User: The target is HypB, a bacterial hydrogenase maturation factor, and the binder is a nanobody.

Target: MLAFNFVSSPGAGKTSLLVRAVSELKQSRPVAVIEGDQQTSNDAERIRATGVPAIQINTGKGCHLDAAMVDEAYRRLPPLRGGLLFIENVGNLVCPAAFDLGEACKIVVFSTTEGEDKPLKYPDMFAASALMLINKIDLAPVLDFDLAQTIEYARRVNPKIEVLTISAKTGEGFSAFYAWIRKQADRVRASALGAVQG

Starting nanobody: QVKLEESGGGLVQAGGSLRLSCAASGRIFIIAAMGWFRQTPGKERELVAAINIRTGTTHYADSVKGRFTISRDNAKSTVYLQMNSLKPEDTAVYYCAAFTKGSGDEYWGPGTQVTVSS

In silico complex, binder last:
């Protein structure tokens, strides 16, 4: 089982991204979702409508999930042998950066509607993330979005961060995202085979 | 905060025309772009047309190019979608949306039904 922690500011499109990803990925492997939310939304129903196992954690006024919350939710899910766990964190670019939920990595979801210098304003989150997904690429032409500048700012904070552009609404970029997920799974498998357990 | 109000939806026969309007009010100076999205049952919202409020740059979905025109009246804080040569597949709820730059905020109207009968 491989877990990814999706983090973002509010409105970056994490839920739409997850709905598309789980709907497509469940065709080939077990998939489940753990969702942290400060309030009930239509987006949580959209995830449940995909038919994958999903547990919503109401964080109340909390600005992040923690490992205990995630562990308890995970125990309520069916077994995910060889599967994927997507954790949708609360929409906050500050609080979740400091919390390791037991995930393989953090994926920061960024939208073309945000300012290009946001990685410099929230360096801890981008430094902690393995991948930046730039969502809403379909709006880039009308927003004068500077992709190259955004990547440059992210790479100043985290030289190793990988970047992919997507549109949850159109499906653009998702083949590359699924290839990236597969690469992470292969890396974990190779590491486990080569490691001396001690 | 921005409030959006749509108007102009309705029932029309194939080959006909409709004009949608979306008036923005409130903190309108923060809006960088506005656009129209549509949604049919069981599908996600898709972009139809969008316009940069400052520059007037437009973008259209391939399915509507040549038939739909987005325009703006910045004095009235209103965006229009002229829909010509309508087809049954254009039937959907049409939502006006406004997008900021920087904060990542977006605002949505309540939606207006467009029904194109054969």
């Amino acid at each position: 089982m491989l877990a990814f922690n999706f983090v973002s500011s509010p409105g970056a499109g994490k839920t739409s991204l997850l709905v598309r990803a789980v709907s497509e990925l469940k065709q080939s492997r077990p998939v489940a979702v753990i969702e942290g939310d400060q309030q009930t939304s239509n987006d949580a129903e959209r995830i449940r409508a995909t038919g994958v196992p999903a547990i919503q954690i109401n964080t109340g006024k909390g600005c992040h999930l923690d490992a205990a919350m995630v562990d308890e939710a995970y125990r309520r899910l069916p077994p995910l042998r060889g599967g994927l766990l997507f954790i949708e964190n609360v929409g906050n670019l500050v609080c979740p950066a400091a919390f390791d939920l037991g995930e393989a990595c953090k994926i920061v979801v960024f939208s073309t509607t945000e300012g290009e210098d946001k990685p410099l304003k929230y360096p801890d989150m981008f430094a902690a993330s393995a991948l930046m997904l730039i969502n809403k690429i379909d709006l880039a032409p009308v927003l004068d979005f500077d992709l190259a500048q955004t990547i440059e700012y992210a790479r100043r904070v985290n030289p190793k961060i990988e970047v992919l552009t997507i549109s949850a609404k159109t499906g653009e970029g998702f083949s590359a995202f699924y290839a990236w997920i597969r690469k992470q799974a292969d890396r974990v498998r190779a590491s486990a085979l080569g490691a001396v357990q001690g | 905060q921005v409030k959006l109000e749509e108007s102009g939806g309705g029932l029309v026969q194939a080959g006909g025309s409709l004009r949608l309007s979306c008036a923005a009010s409130g903190r309108i100076f923060i809006i960088a772009a506005m656009g129209w999205f549509r949604q049919t049952p069981g599908k996600e919202r898709e972009l139809v047309a969008a316009i940069n409020i400052r520059t007037g740059t437009t973008h259209y979905a391939d399915s509507v190019k040549g038939r739909f025109t987005i325009s703006r009246d910045n004095a009235k804080s209103t965006v229009y979608l002229q829909m010509n040569s309508l087809k049954p597949e254009d039937t959907a709820v049409y939502y006006c949306a406004a997008f900021t730059k920087g904060s990542g905020d977006e605002y949505w109207g309540p939606g207006t039904q467009v029904t194109v009968s054969s």

What is the site like?

Expert: It spans helices and loops, with hydrophobic L139 and V142 near the polar stretch T112 to E116. Numbering is sequential along each chain, not an antibody scheme. All structures and effects on binding here are computed judgments, not measurements.

User: What does H to N at position 59 do?

Expert: Predicted binding is much stronger. In CDR2, histidine only grazes the target's D138, P141 and V142. Asparagine hydrogen-bonds to the D138 backbone and packs against P141, so its compact amide probably fits better. This mutant becomes the parent.

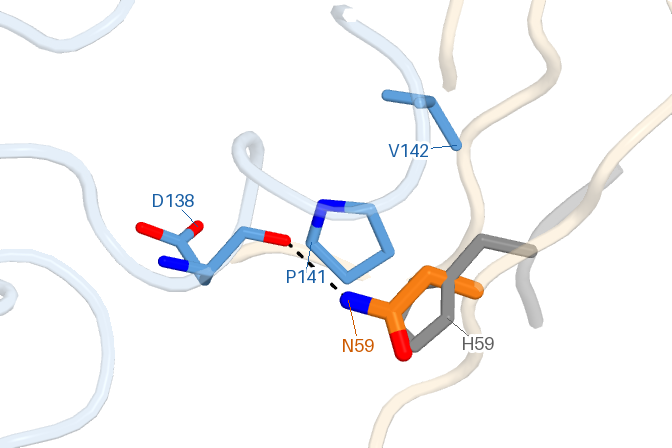
H to N at position 59 near D138, P141 and V142, with the old side chain gray, the new orange and target residues blue. Only one of the repeated predictions is pictured each time, with dashes for its possible hydrogen bonds; the discussion ignores those that don't recur across predictions.

User: And N to V at position 52 with G to Q at position 104?

Expert: The pair comes out far behind in the prediction, with no reliable pose. In the parent, N52 hydrogen-bonds to the target's D144 and V142 backbone, while G104 in CDR3 bonds backbone to backbone with T113. Valine lacks the amide and glutamine adds bulk, but their effects can't be separated.

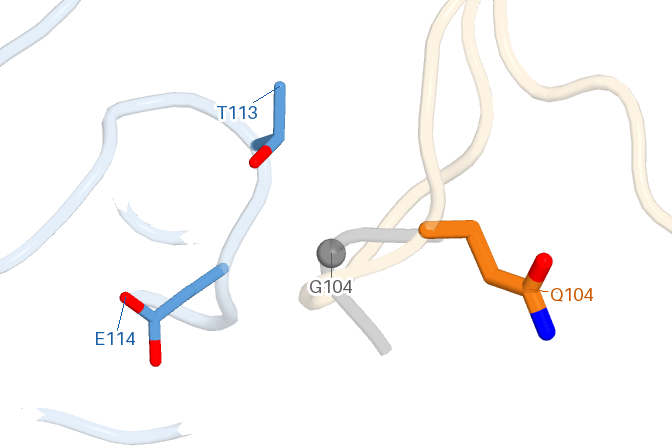
G to Q at position 104, beside the target's T113 and E114.

User: T to S at position 100?

Expert: The prediction is essentially level, so the parent stays. This CDR3 threonine only brushes the target's T113 and L143, and serine still brushes T113. The missing methyl seems to matter little.

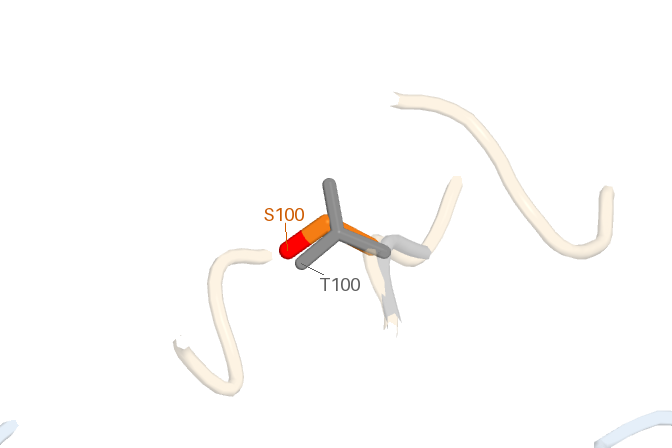
T to S at position 100, with no target residue close enough to draw.

User: What about N to G at position 52 with T to Q at position 100?

Expert: The modelled interface improves, and both edits carry forward. The contacts don't explain why. Glycine gives up the hydrogen bonds to the target's V142 and D144, and glutamine hardly reaches T113. The binder's R54 also loses its salt bridge with D144. Neither edit can take the credit alone.

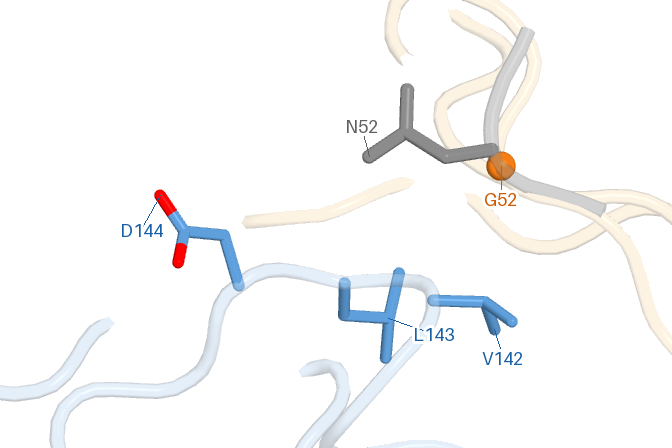
N to G at position 52, near the target's V142, L143 and D144.

User: G to A at position 102?

Expert: It scores below the parent and is dropped. Alanine keeps this CDR3 residue's backbone hydrogen bonds to the target's T113 and G115, so the contacts offer no clear cause.

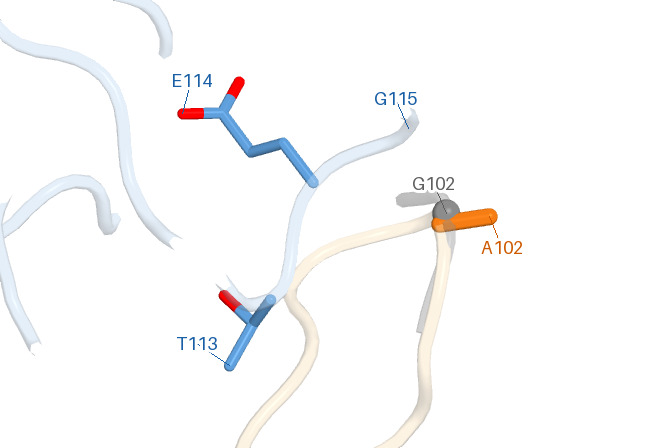
G to A at position 102, alongside the target's T113, E114 and G115.

User: A to V at position 50?

Expert: This one comes out ahead in the prediction and becomes the parent. Alanine in CDR2 packs against the target's V142, while valine reaches L139 too, plausibly filling out the hydrophobic patch. The binder's R54 regains its salt bridge with D144, though L47 loses contact with D138.

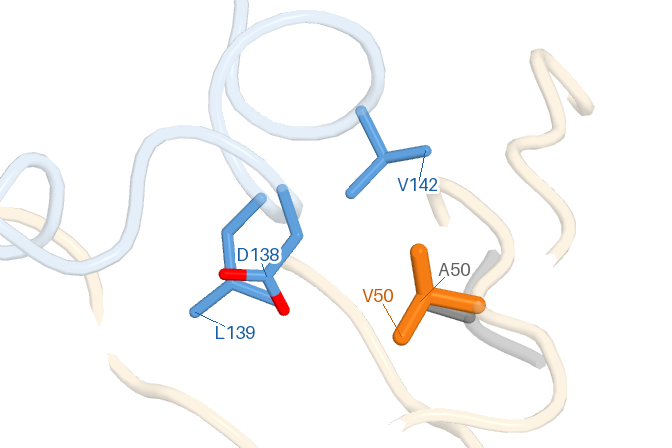
A to V at position 50, facing the target's D138, L139 and V142.

User: K to Y at position 101?

Expert: Predicted binding is weaker, so lysine stays. From CDR3 it hydrogen-bonds to the target's T112 and E114 backbones, packs against T113 and forms a salt bridge with E116. Tyrosine merely skims T113, and new contacts elsewhere don't compensate. This acidic loop appears to suit a flexible, positive side chain.

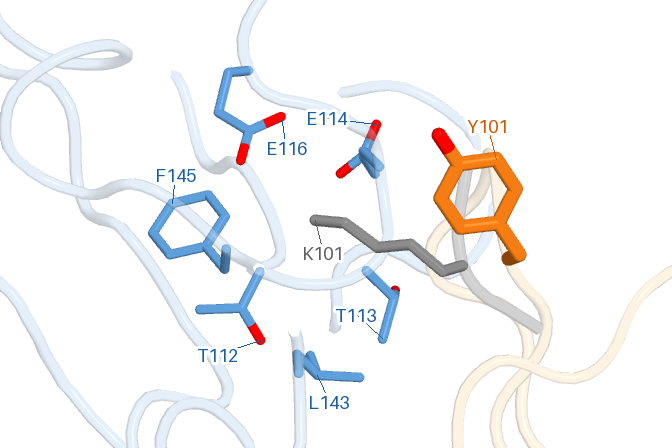
K to Y at position 101, with the target's T112, T113, E114 and E116.

User: N to H at position 59?

Expert: The modelled interface deteriorates sharply. Restoring histidine removes the hydrogen bond to the target's D138 backbone and the packing on P141. The binder's framework residues R45 and L47 also lose their hold on K169. Asparagine is thus favored in both backgrounds, and it stays.

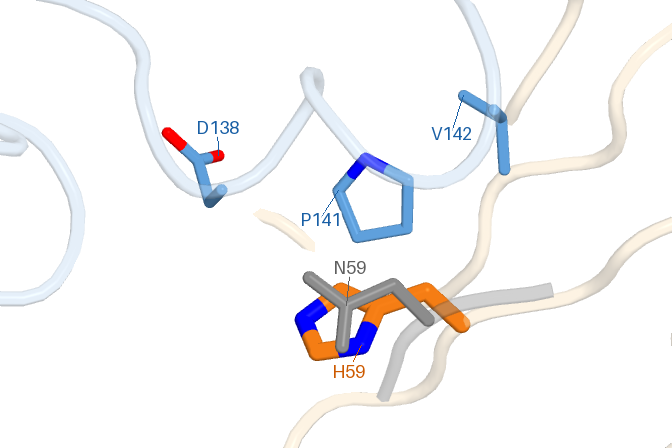
N to H at position 59, near the target's D138, P141 and V142.

User: F to K at position 99 with G to L at position 102?

Expert: Together they score far below the parent, and the pose is uncertain. The parent's F99 lies against the target's T113 and L139, while G102 bonds to the T113 and G115 backbones. Putting a charge on that partly hydrophobic surface could be costly, but leucine may contribute too.

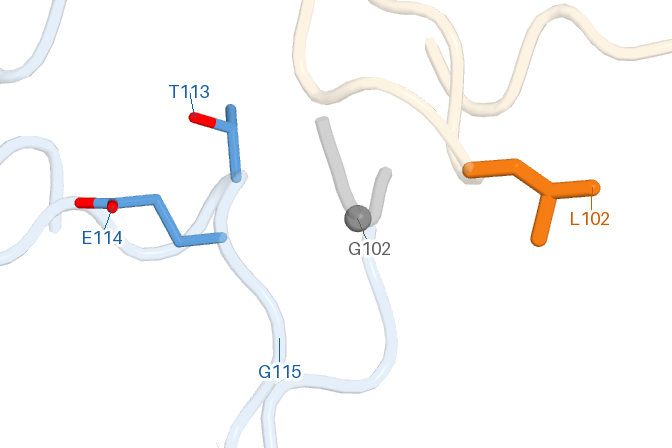
G to L at position 102, overlaid on the parent's pose near the target's T113, E114 and G115.

User: G to R at position 52 with Q to R at position 100?

Expert: This mutant falls far behind in the prediction and yields no trustworthy pose. The parent's G52 and Q100 only graze the target's V142 and T113, respectively. Long, charged arginines may be hard to accommodate, though either edit could be responsible.

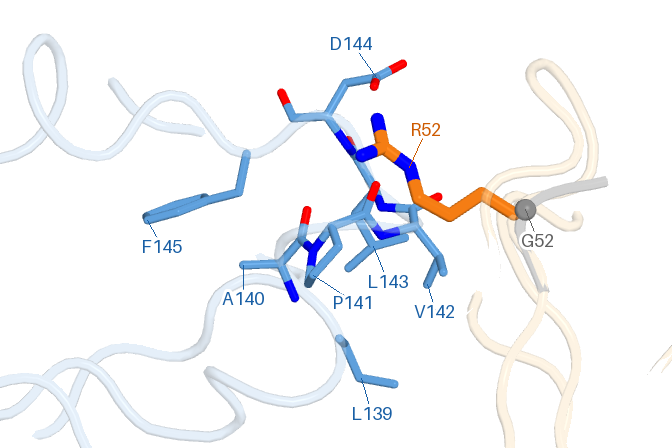
G to R at position 52, overlaid on the parent's pose beside the target's L139 to F145.

User: G to I at position 102 with S to T at position 103?

Expert: Predicted binding is about the same, and the parent stays. Isoleucine keeps the backbone bond to the target's T113 but loses the one to G115. Threonine, like serine, only brushes T113. The binder's G104 loses its T113 bond, while K101 gains packing on L143, perhaps offsetting the losses. Position 102 can apparently take some bulk, at least alongside T103.

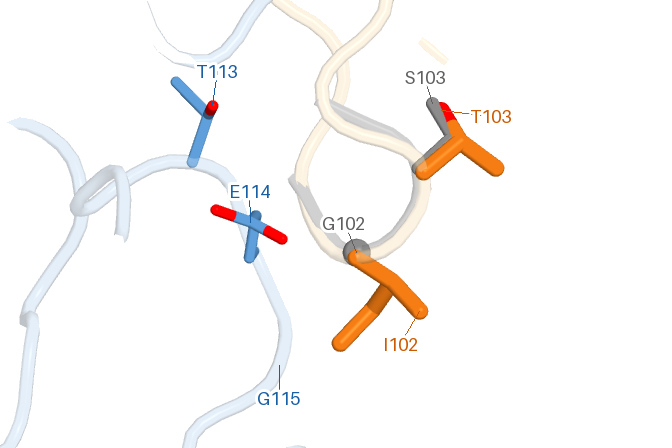
G to I at position 102 and S to T at position 103, by the target's T113, E114 and G115.

User: A to I at position 33?

Expert: It scores far below the parent, without a dependable pose. This CDR1 alanine already packs against the target's V142, so there is probably no room for a larger, branched side chain.

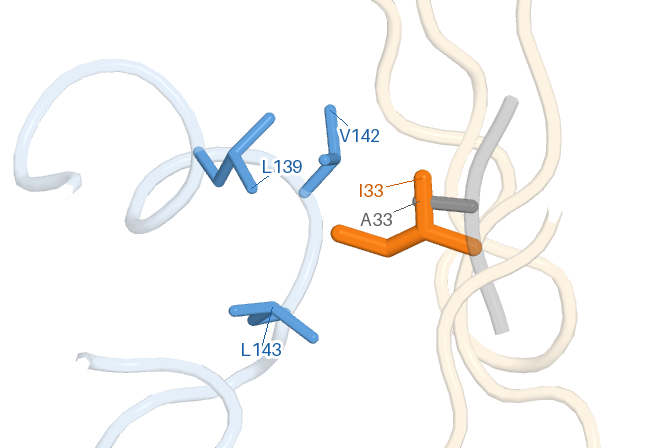
A to I at position 33, near the target's L139, V142 and L143.

User: G to S at position 104?

Expert: Predicted binding is much weaker. Serine trades glycine's backbone bond with the target's T113 for hydrogen bonds to S9, E114 and K136, plus packing on G11 and A12. Meanwhile, the binder's A33 loses V142, and R45 and L47 lose K169. Even a small side chain here seems to shift the binder, so glycine stays.

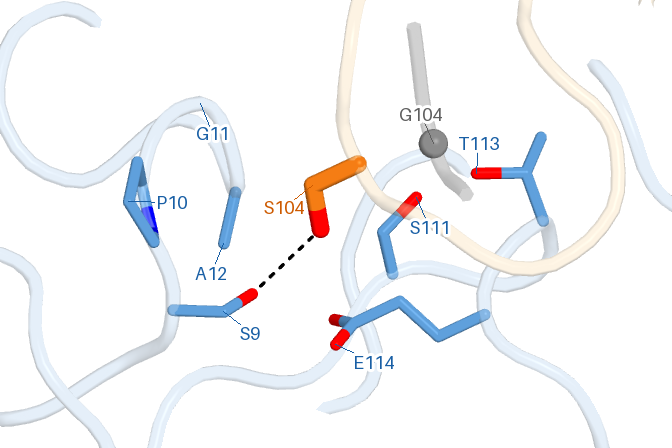
G to S at position 104, with the target's S9 to A12, T113 and E114.

User: G to N at position 52?

Expert: The mutant scores about even with the parent and is not adopted. Asparagine restores packing on the target's V142 and hydrogen bonds to its backbone and D144, which apparently add little overall. This hints that Q100 drove the earlier paired gain, though position 50 has changed since.

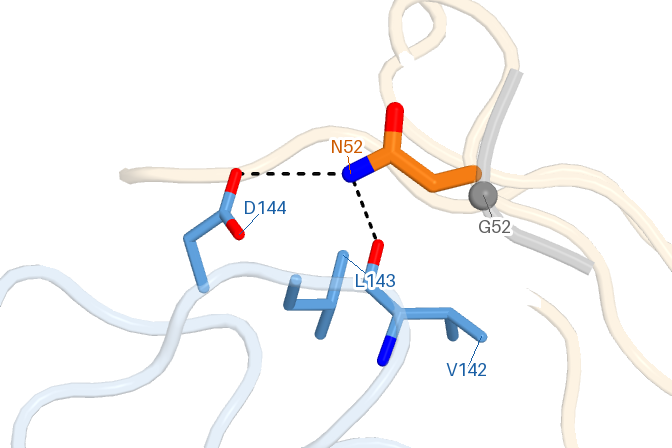
G to N at position 52, near the target's V142, L143 and D144.

User: K to N at position 101?

Expert: The modelled interface deteriorates badly. Short, neutral asparagine hardly touches the target's T113, losing the E116 salt bridge and the bonds to T112 and E114. The binder's A33, R45 and L47 lose contacts too. As with tyrosine, lysine's charge and reach are probably what is missing.

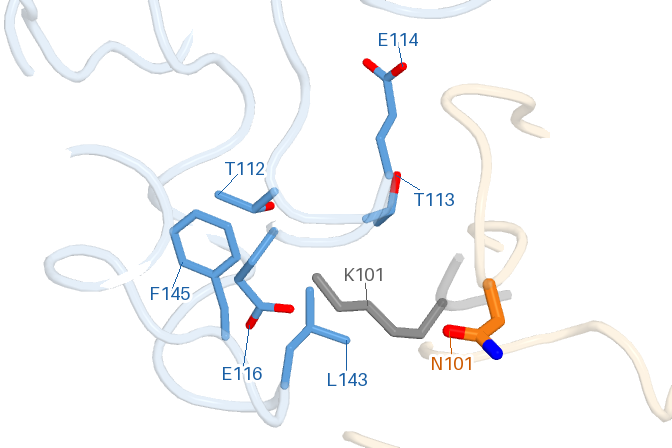
K to N at position 101, with the target's T112, T113, E114 and E116.

User: Which design is best overall, and what does this target want?

Expert: The best carries V50, G52, N59 and Q100. It scores far above the start, with a confidently modelled interface.

Final nanobody: QVKLEESGGGLVQAGGSLRLSCAASGRIFIIAAMGWFRQTPGKERELVAVIGIRTGTTNYADSVKGRFTISRDNAKSTVYLQMNSLKPEDTAVYYCAAFQKGSGDEYWGPGTQVTVSS

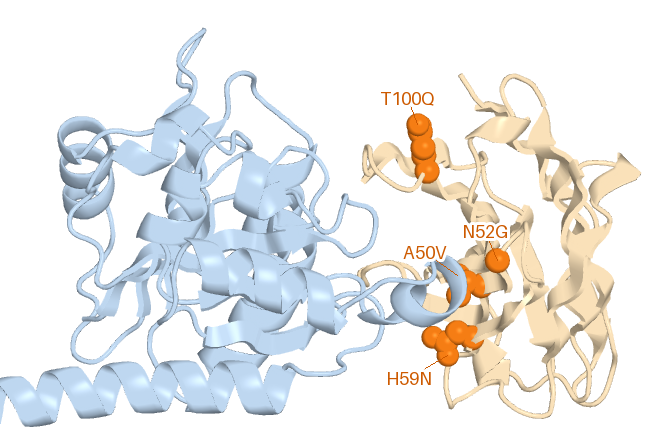
The final complex, with the target pale blue, the binder pale orange and side chains that differ from the start as orange spheres.

Around the target's D138 to V142, the predictions favor closely fitted binder side chains: a small alanine at 33, a hydrophobic valine at 50 and an asparagine amide at 59. Along T112 to E116, they favor a long, positive lysine at 101 and glycine at 104, with glycine preferred over alanine at 102.

The binder's F99, the salt bridges from R54 to D144 and E106 to K136, and the framework contacts around K169 also support the modelled interface, though none is tested alone. Position 52 accepts glycine or asparagine, and 100 accepts several neutral polar residues.

The predictions argue against bulk at 33, histidine at 59, losing the lysine at 101, even a serine at 104, and paired arginines at 52 and 100.